User: I'm studying a nanobody aimed at a Neisseria protein, a peptidase S24/S26A/S26B/S26C domain-containing protein. These are the two chains.

Target sequence: MDSQAIRLYENHQSNQQDKQIFHGMGDFGGLDLVMYRPESDCMKPAILKSDVVGLLPCESYQGCGVYLVMVRGIDEPILRRVARSPKGLHLICDNELYQSDIAKPDDVAFLGRVKRLYRLHEL
Starting nanobody sequence: DVQLVESGGGVVQPGGSLRLSCVASGYTFSIFLMGWYRQAPGKEREKVAHIARTGWRDYADSAKGRFTISRDESKNTVYLQMNSLRPEDTAAYYCRAMTLLFNDTYWGQGTLVTVSS

Modelled complex:
């Protein structure tokens, strides 16, 4: 079903009515997850740009994990591995080609936490 | 589906003020981010301000100190208060809404702001 989920995701970019169908696909321990397509490879190899992730919407830090966030000065949401420390929020790119950073908590808005990954594999 | 309708644009003298409004309708529950963008003739569309569902705000450098984004949740409306307007603020202003579901983004049709004497 991962290929069907990806196909429906791609069709959704052109058809808004399909949103209601996908909303019920996010069953993870009773959680309603929303599907999100990564827009960069900054979390490679953990999350590929071709993957679809299931996000649990959230408005605050909920422990170490991968989050979709807005960061002050950046125009688009980004996926980062986030860990809190006394120095601030560590915004970690798993892809070593990208620079990781530390942000003040007030400079970050949490949008969702990655709970599930959908990936196609050819054997 | 989300629809966005902007209003409040017009012609104003330098130093003047305008307040833009953007009313969201449809499936607004899923909106996590709204904002204002602008496009002057011959230029690329650029961010002016963002507001997240939590009230977290961010501004482009050109807007800081002069423009304020705000939200009235009871009316599903986002505002851009523009003060101390300058001729370089002349542009079409567009409202944007972003939903979590499939990274969808929605745009209004735009409202024209002209700053001239």
């Amino acid at each position: 079903m991962d290929s069907q989920a990806i196909r429906l995701y791609e069709n959704h970019q052109s058809n808004q009515q399909d949103k209601q169908i996908f909303h019920g696909m996010g069953d993870f321990g009773g959680l309603d997850l929303v599907m999100y397509r990564p827009e960069s490879d900054c979390m490679k190899p953990a999350i590929l740009k071709s993957d679809v992730v299931g996000l649990l919407p959230c408005e605050s830090y909920q422990g170490c994990g991968v989050y979709l966030v807005m960061v002050r000065g950046i125009d688009e949401p980004i996926l980062r591995r986030v860990a809190r420390s006394p120095k601030g929020l560590h915004l970690i790119c798993d892809n070593e080609l990208y620079q990781s950073d530390i942000a003040k908590p007030d400079d970050v808005a949490f949008l969702g936490r990655v709970k599930r990954l959908y990936r196609l594999h050819e054997l | 589906d989300v629809q966005l309708v902007e209003s409040g644009g017009g012609v104003v003298q330098p130093g003047g003020s305008l307040r833009l409004s953007c009313v969201a309708s449809g499936y607004t529950f899923s909106i996590f981010l709204m904002g204002w963008y602008r496009q002057a003739p011959g230029k690329e569309r650029e961010k002016v301000a963002h507001i997240a569902r939590t009230g977290w705000r961010d501004y482009a450098d050109s807007a800081k100190g002069r423009f304020t984004i705000s939200r009235d949740e009871s009316k599903n409306t986002v505002y851009l208060q523009m003060n101390s307007l300058r001729p370089e603020d002349t542009a079409a202003y567009y409202c944007r809404a972003m939903t979590l579901l499939f990274n969808d983004t929605y745009w209004g049709q735009g409202t024209l702001v002209t700053v001239s004497s």

How does the starting design sit?

Reply: Residues are numbered straight along each chain, not by an antibody scheme. Nothing here has been measured in a lab: the structures are computed, and each effect is called from how a structure prediction model rates the interface.

In the modelled pose, CDR2 lies along one patch of the target. The binder's Trp56 covers Met70, Val71, Arg72, Asp107, Val108 and Ala109, and its side chain hydrogen-bonds to the backbone of Asp106. Binder Arg57 uses its backbone to hydrogen-bond to the target's Arg72, and Asp58 reaches Arg72 and Gly73. Beside them, framework Lys47 pairs with the target's Asp75. CDR3 covers a second patch: binder Arg96 forms a salt bridge with Glu76, Leu100 and Leu101 rest against Val34, Phe102 meets Met35, and Asn103 bonds to Arg37 and Glu39. From CDR1, Phe32 touches Pro77 and Leu111, and Leu33 touches Met70.

User: Quick sanity check on L101V, in CDR3: gain, loss, or wash?

Reply: A wash, by prediction, so the parent stays. Leu101 lies against the target's Lys19 and Val34; Val101 keeps Val34 but loses Lys19, and neighbouring Phe102 lets go of Tyr9. Valine is slightly smaller but still greasy, which probably suffices beside Val34.

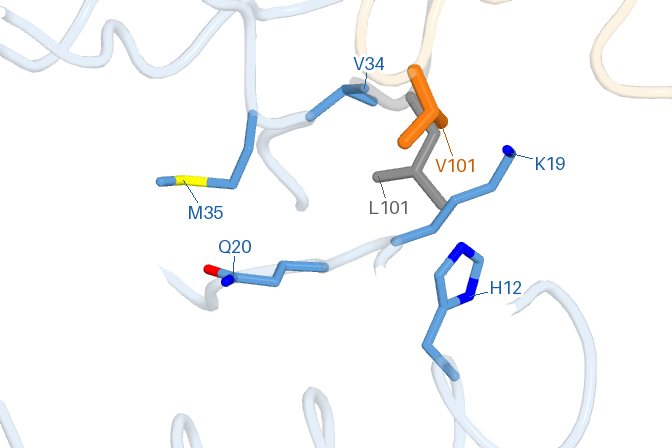
L101V in close-up, with the old side chain gray, the new one orange, and target residues including Lys19 and Val34 blue. Each close-up shows one of several predicted models, with close polar atoms joined by dashes; only those that persist from model to model count as bonds in the text.

User: Does the mutant W56Y + R57D, in CDR2, compromise recognition of the target?

Reply: Yes, recognition is predicted to be badly compromised, and the parent stays. The parent's Trp56 spans the Met70 to Ala109 patch, and Arg57 holds Arg72 through its backbone. With both substitutions, the model no longer places the binder reliably, so there are no new contacts to interpret. Losing the broad tryptophan may contribute, but the pair can't be separated here.

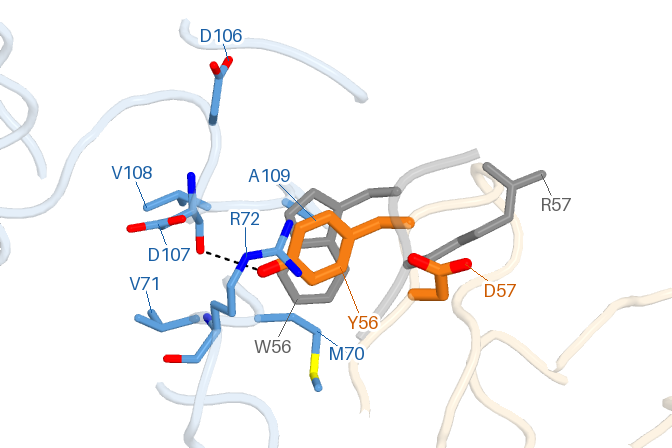
W56Y and R57D in close-up, with target residues including Met70, Arg72 and Asp106.

User: Relative to the parent, would Y27H, in CDR1, be expected to raise or lower binding to the target?

Reply: Neither; binding is expected to stay about the same, and the parent is kept. Tyr27 only grazes the target's His23, and His27 makes no lasting contact. A side chain with so little to hold probably has little to lose.

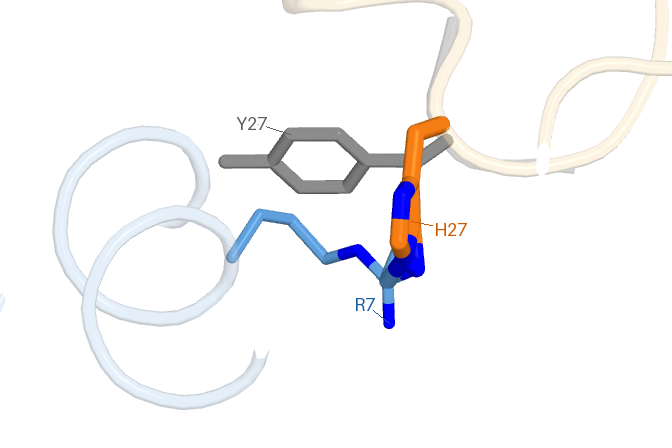
Y27H in close-up near the target's Arg7, with the old binder laid onto the new pose.

User: I need a binder at least as good as the parent. Does the A52L mutant, changed in CDR2, clear that bar?

Reply: Yes, and it is predicted to surpass it, so A52L joins the parent. Ala52 has only a glancing touch on the target's Ala109, whereas Leu52 reaches Met70. Trp56 gives up Val108 in exchange. The likely benefit is a larger greasy side chain meeting a greasy methionine.

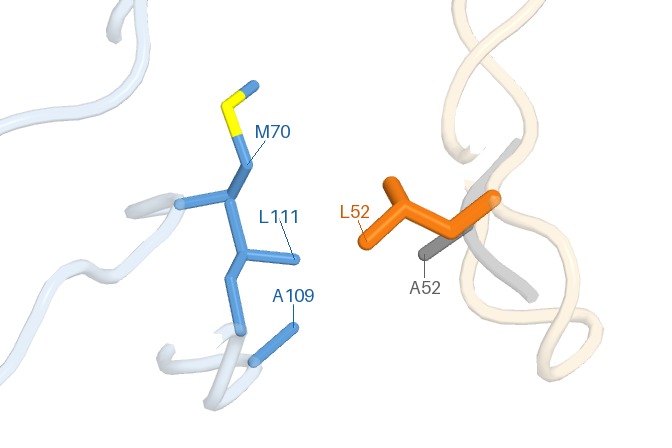
A52L in close-up, with the target's Met70, Ala109 and Leu111.

User: Quick sanity check on Y27M + D58E, in CDR1 and CDR2: gain, loss, or wash?

Reply: A loss, and a large one by prediction; the parent stays. Tyr27 has only a faint touch on Gln20, which Met27 lacks. Glu58 retains both of Asp58's interactions, with Arg72 and with the backbone of Gly73. Elsewhere, Trp56 loses Val71 and binder Asp104 loses its salt bridge with Lys19. Those losses seem too modest to explain the size of the drop, and neither substitution can be singled out.

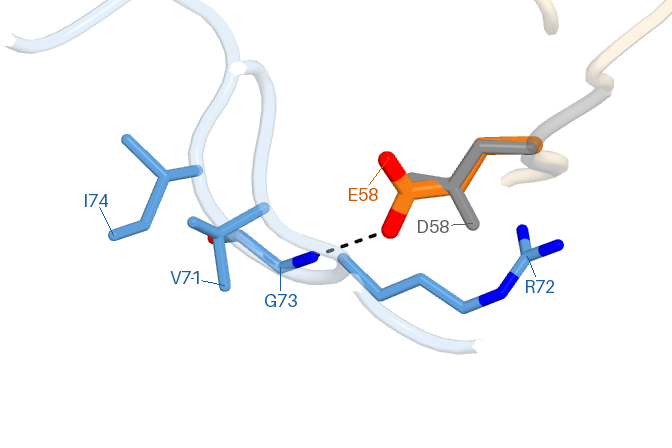
D58E in close-up near the target's Arg72 and Gly73, with the old binder laid onto the new pose.

User: Does T54S, in CDR2, compromise recognition of the target?

Reply: No, recognition is predicted to be unaffected, and the parent is unchanged. Thr54 rests against the target's Glu59, while the smaller Ser54 just brushes it. This single contact probably contributes little.

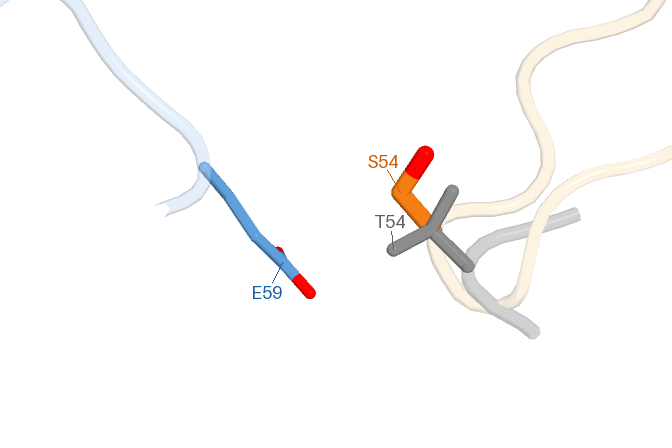
T54S in close-up, beside the target's Glu59.

User: Relative to the parent, would R57I + F102W, in CDR2 and CDR3, be expected to raise or lower binding to the target?

Reply: Raise it, most likely, so both substitutions enter the parent. Ile57 keeps the hydrogen bond to Arg72, which comes from the backbone rather than the side chain. Phe102 touches Phe22 and Met35; Trp102 leaves Phe22, stays on Met35, and adds Arg37, Val52 and a side-chain hydrogen bond to Gln13. Trp56 also regains Val108, though Leu101 and Asp104 both lose Lys19. The larger aromatic plausibly helps, but the two substitutions came together, so neither earns sole credit.

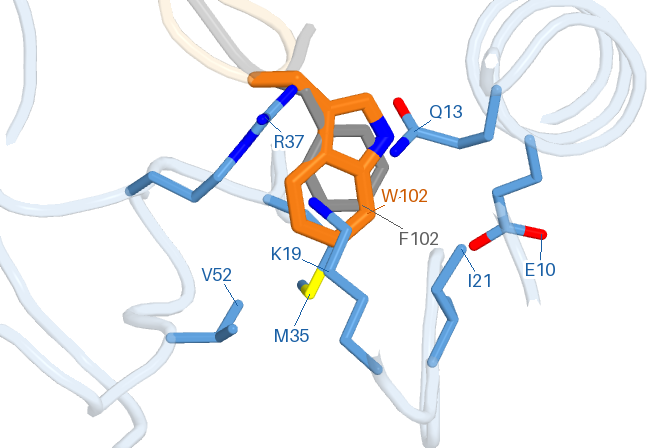
F102W in close-up, with target residues including Gln13, Met35, Arg37 and Val52.

User: I need a binder at least as good as the parent. Does the W56L + W102F mutant, changed in CDR2 and CDR3, clear that bar?

Reply: No, it is predicted to fall far short, and the parent stays. Trp56 covers six target residues, but Leu56 keeps only Arg72 and Asp107. Phe102 still meets Met35 and Arg37, but loses Val52 and the bond to Gln13. Leu33 and His50 also come away from Met70 and Asp75. Two large aromatics shrink at once, which fits the drop without dividing the blame.

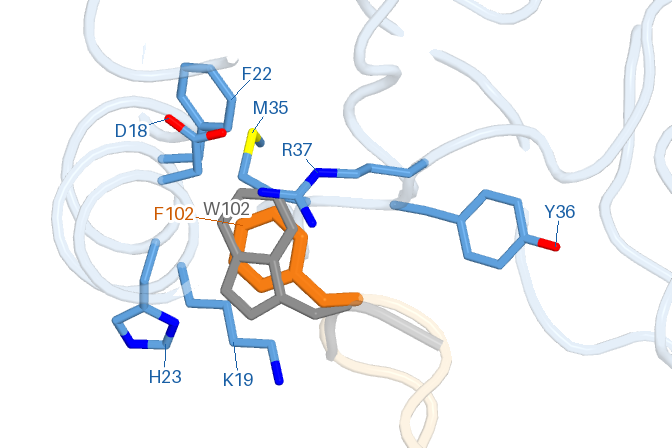
W102F in close-up, with target residues including Asp18, Met35 and Arg37.

User: Quick sanity check on Y27M + T54H, in CDR1 and CDR2: gain, loss, or wash?

Reply: A wash, by prediction; the parent stands. Tyr27 merely skims Leu8 and Tyr9, and Met27 finds no steady partner. His54 keeps Thr54's contact with Glu59. With one position nearly idle and the other still engaged, little change is unsurprising.

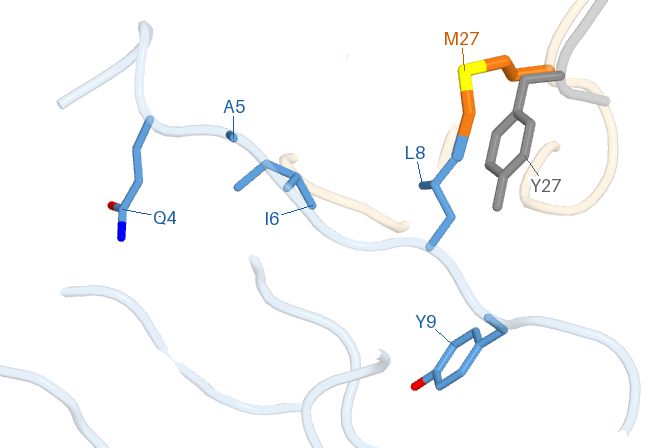
Y27M in close-up, with target residues including Leu8 and Tyr9.

User: Does W56Q + I57Q, in CDR2, compromise recognition of the target?

Reply: Yes, recognition is predicted to be plainly compromised, so the parent stays. Gln56 has only slight touches on Arg72, Asp106 and Ala109 where Trp56 had broad cover, and Gln57 loses the backbone bond to Arg72. The whole pose shifts, and Leu33, His50 and Asp58 lose contacts too. A polar, non-aromatic side chain is probably a poor stand-in for Trp56, though the share due to I57Q is unknown.

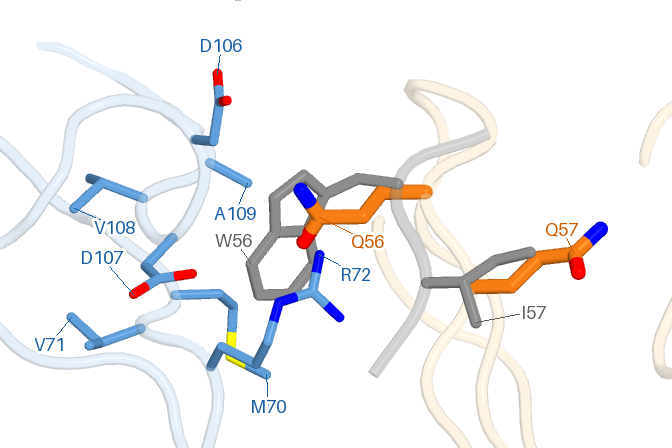
W56Q and I57Q in close-up, with target residues including Met70, Arg72 and Ala109.

User: Relative to the parent, would F32Y + D104G, in CDR1 and CDR3, be expected to raise or lower binding to the target?

Reply: Raise it, most likely, and both substitutions are carried forward. Tyr32 keeps Phe32's contact with the target's Leu111, while Gly104 gives up Asp104's salt bridge with Arg37. Around them, Leu100 trades Leu55 for Pro57 and Asn103 settles against Arg37, but Arg96 and Trp102 each lose a hydrogen bond. The contacts don't clearly explain the gain, and the pair isn't separated.

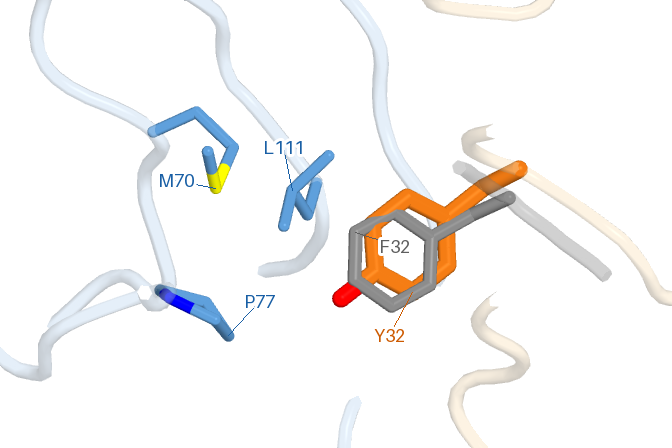
F32Y in close-up, with the target's Met70, Pro77 and Leu111.

User: I need a binder at least as good as the parent. Does the W56F + M98Q mutant, changed in CDR2 and CDR3, clear that bar?

Reply: No, it is predicted to fall short, and the parent stays. Phe56 keeps Arg72 and Ala109 but loses the rest of Trp56's patch, including the bond to Asp106. Met98 makes only light contact with Asp75, Glu76 and Pro77, and Gln98 makes none that lasts. The pose shifts as well. Phenylalanine's smaller ring probably covers too little, though M98Q may add to the loss.

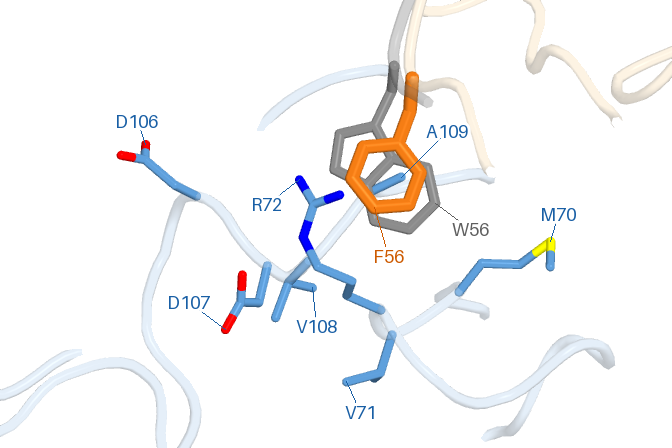
W56F in close-up, with target residues including Met70, Arg72, Asp106 and Ala109.

User: Quick sanity check on W56Y, in CDR2: gain, loss, or wash?

Reply: A loss, by prediction, so the parent stays. Tyr56 rests on Arg72 and hydrogen-bonds to it, but the other contacts of Trp56 disappear. The pose shifts, costing His50 its contact with Asp75 and Ile57 its backbone bond to Arg72. With no other substitution present, the drop belongs to this one; the likely reason is that tyrosine is too small to cover the patch.

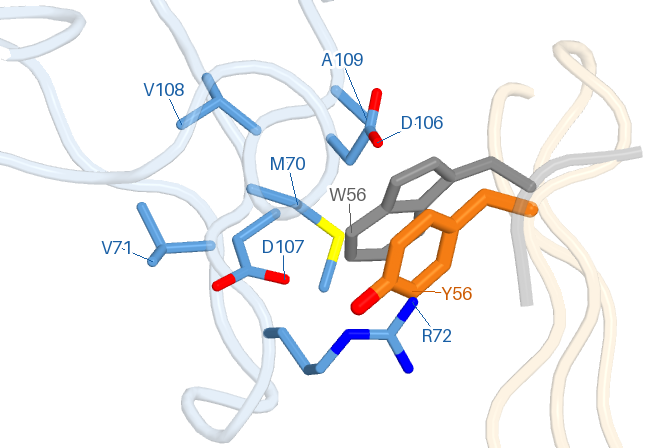
W56Y in close-up, with target residues including Arg72, Asp106 and Val108.

User: Does Y27H + R96K, in CDR1 and CDR3, compromise recognition of the target?

Reply: No, recognition is predicted to be unaffected, and the parent is kept. Neither Tyr27 nor His27 has a steady contact. Arg96 forms a salt bridge with Glu76, whereas Lys96 just reaches Asp75. Lysine keeps the positive charge beside these acidic residues, which may be enough.

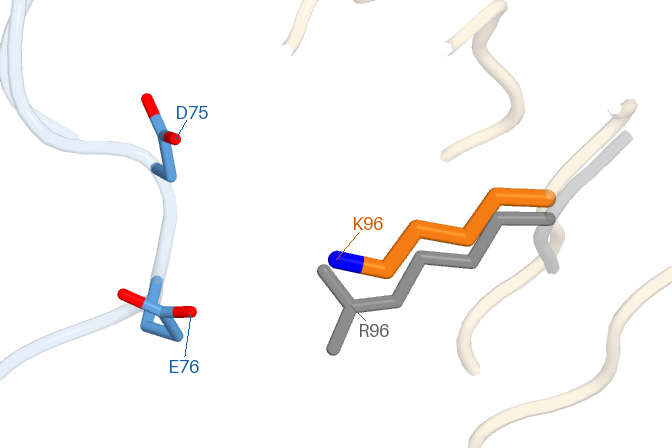
R96K in close-up, with the target's Asp75 and Glu76.

User: Relative to the parent, would R96N + N103E, both in CDR3, be expected to raise or lower binding to the target?

Reply: Lower it, most likely, and by a lot; the parent stays. Asn96 loses the salt bridge with Glu76. Asn103 bonds to the backbone of Arg37 and to Glu39, but Glu103 has only a faint touch on Lys19. The pose shifts, and Trp102 loses its backbone pairing with Met35. Removing a positive charge near Glu76 and adding a negative one where Glu39 was met both look unfavorable, but their shares can't be split.

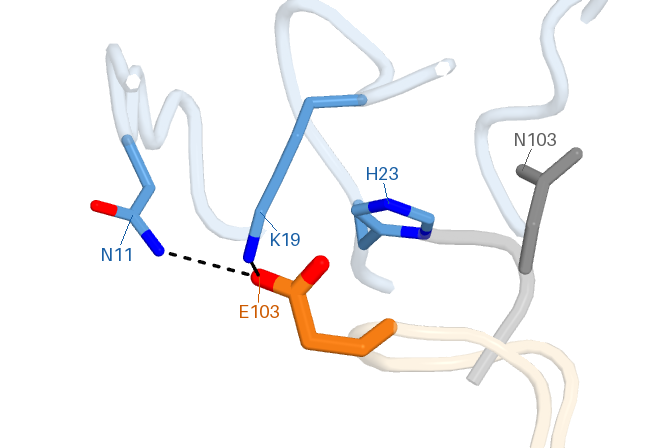
N103E in close-up near the target's Asn11, Lys19 and His23, with the old binder laid onto the new pose.

User: I need a binder at least as good as the parent. Does the L101M mutant, changed in CDR3, clear that bar?

Reply: Yes, it is predicted to match it, but not to beat it, so the parent stays. Leu101 lies against Val34 and Met35; Met101 keeps both and adds His12 and Phe22. Leu100, meanwhile, swaps Pro57 for Leu111. One greasy side chain replaces another, which probably explains the small effect.

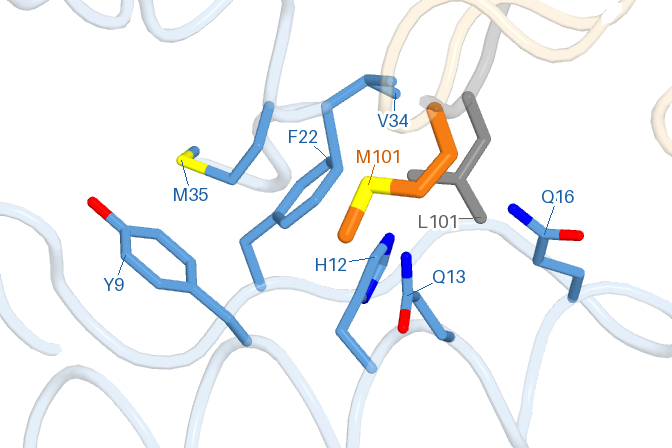
L101M in close-up, with target residues including His12, Phe22, Val34 and Met35.

User: Which design is best overall, and what does this target want from a binder?

Reply: The best is the parent formed at F32Y + D104G, which carries A52L, R57I, F102W, F32Y and D104G. It is predicted to be far better than the start.

Final nanobody sequence: DVQLVESGGGVVQPGGSLRLSCVASGYTFSIYLMGWYRQAPGKEREKVAHILRTGWIDYADSAKGRFTISRDESKNTVYLQMNSLRPEDTAAYYCRAMTLLWNGTYWGQGTLVTVSS

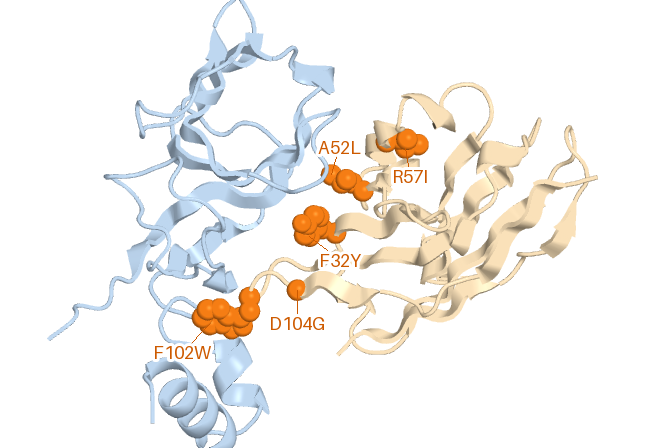
The whole final complex, with the target pale blue, the binder pale orange, and side chains that differ from the start shown as orange spheres.

The predictions favor tryptophan at binder position 56, spread over Met70 to Arg72 and Asp106 to Ala109. Tyrosine alone is worse, and every mutant with leucine, glutamine or phenylalanine there also loses. Nearby, position 52 favors a greasy leucine that reaches Met70.

In CDR3, a large aromatic at 102 looks suited to Met35, Arg37 and Val52, although Trp102 was never tested alone. Position 101 accepts valine, leucine or methionine against Val34. Position 96 seems to want a positive charge near Asp75 and Glu76, and position 103 an asparagine facing Arg37 and Glu39; the evidence against Asn96 and Glu103 comes from one joint mutant.

Position 54 tolerates serine, and histidine in a pair, while position 27 matters little. Keeping Asp58 looks prudent: D58E appeared only in a losing pair, whose partner, Y27M, was harmless in a later one. Above all, avoid shrinking Trp56, and be wary of adding negative charge near Glu39.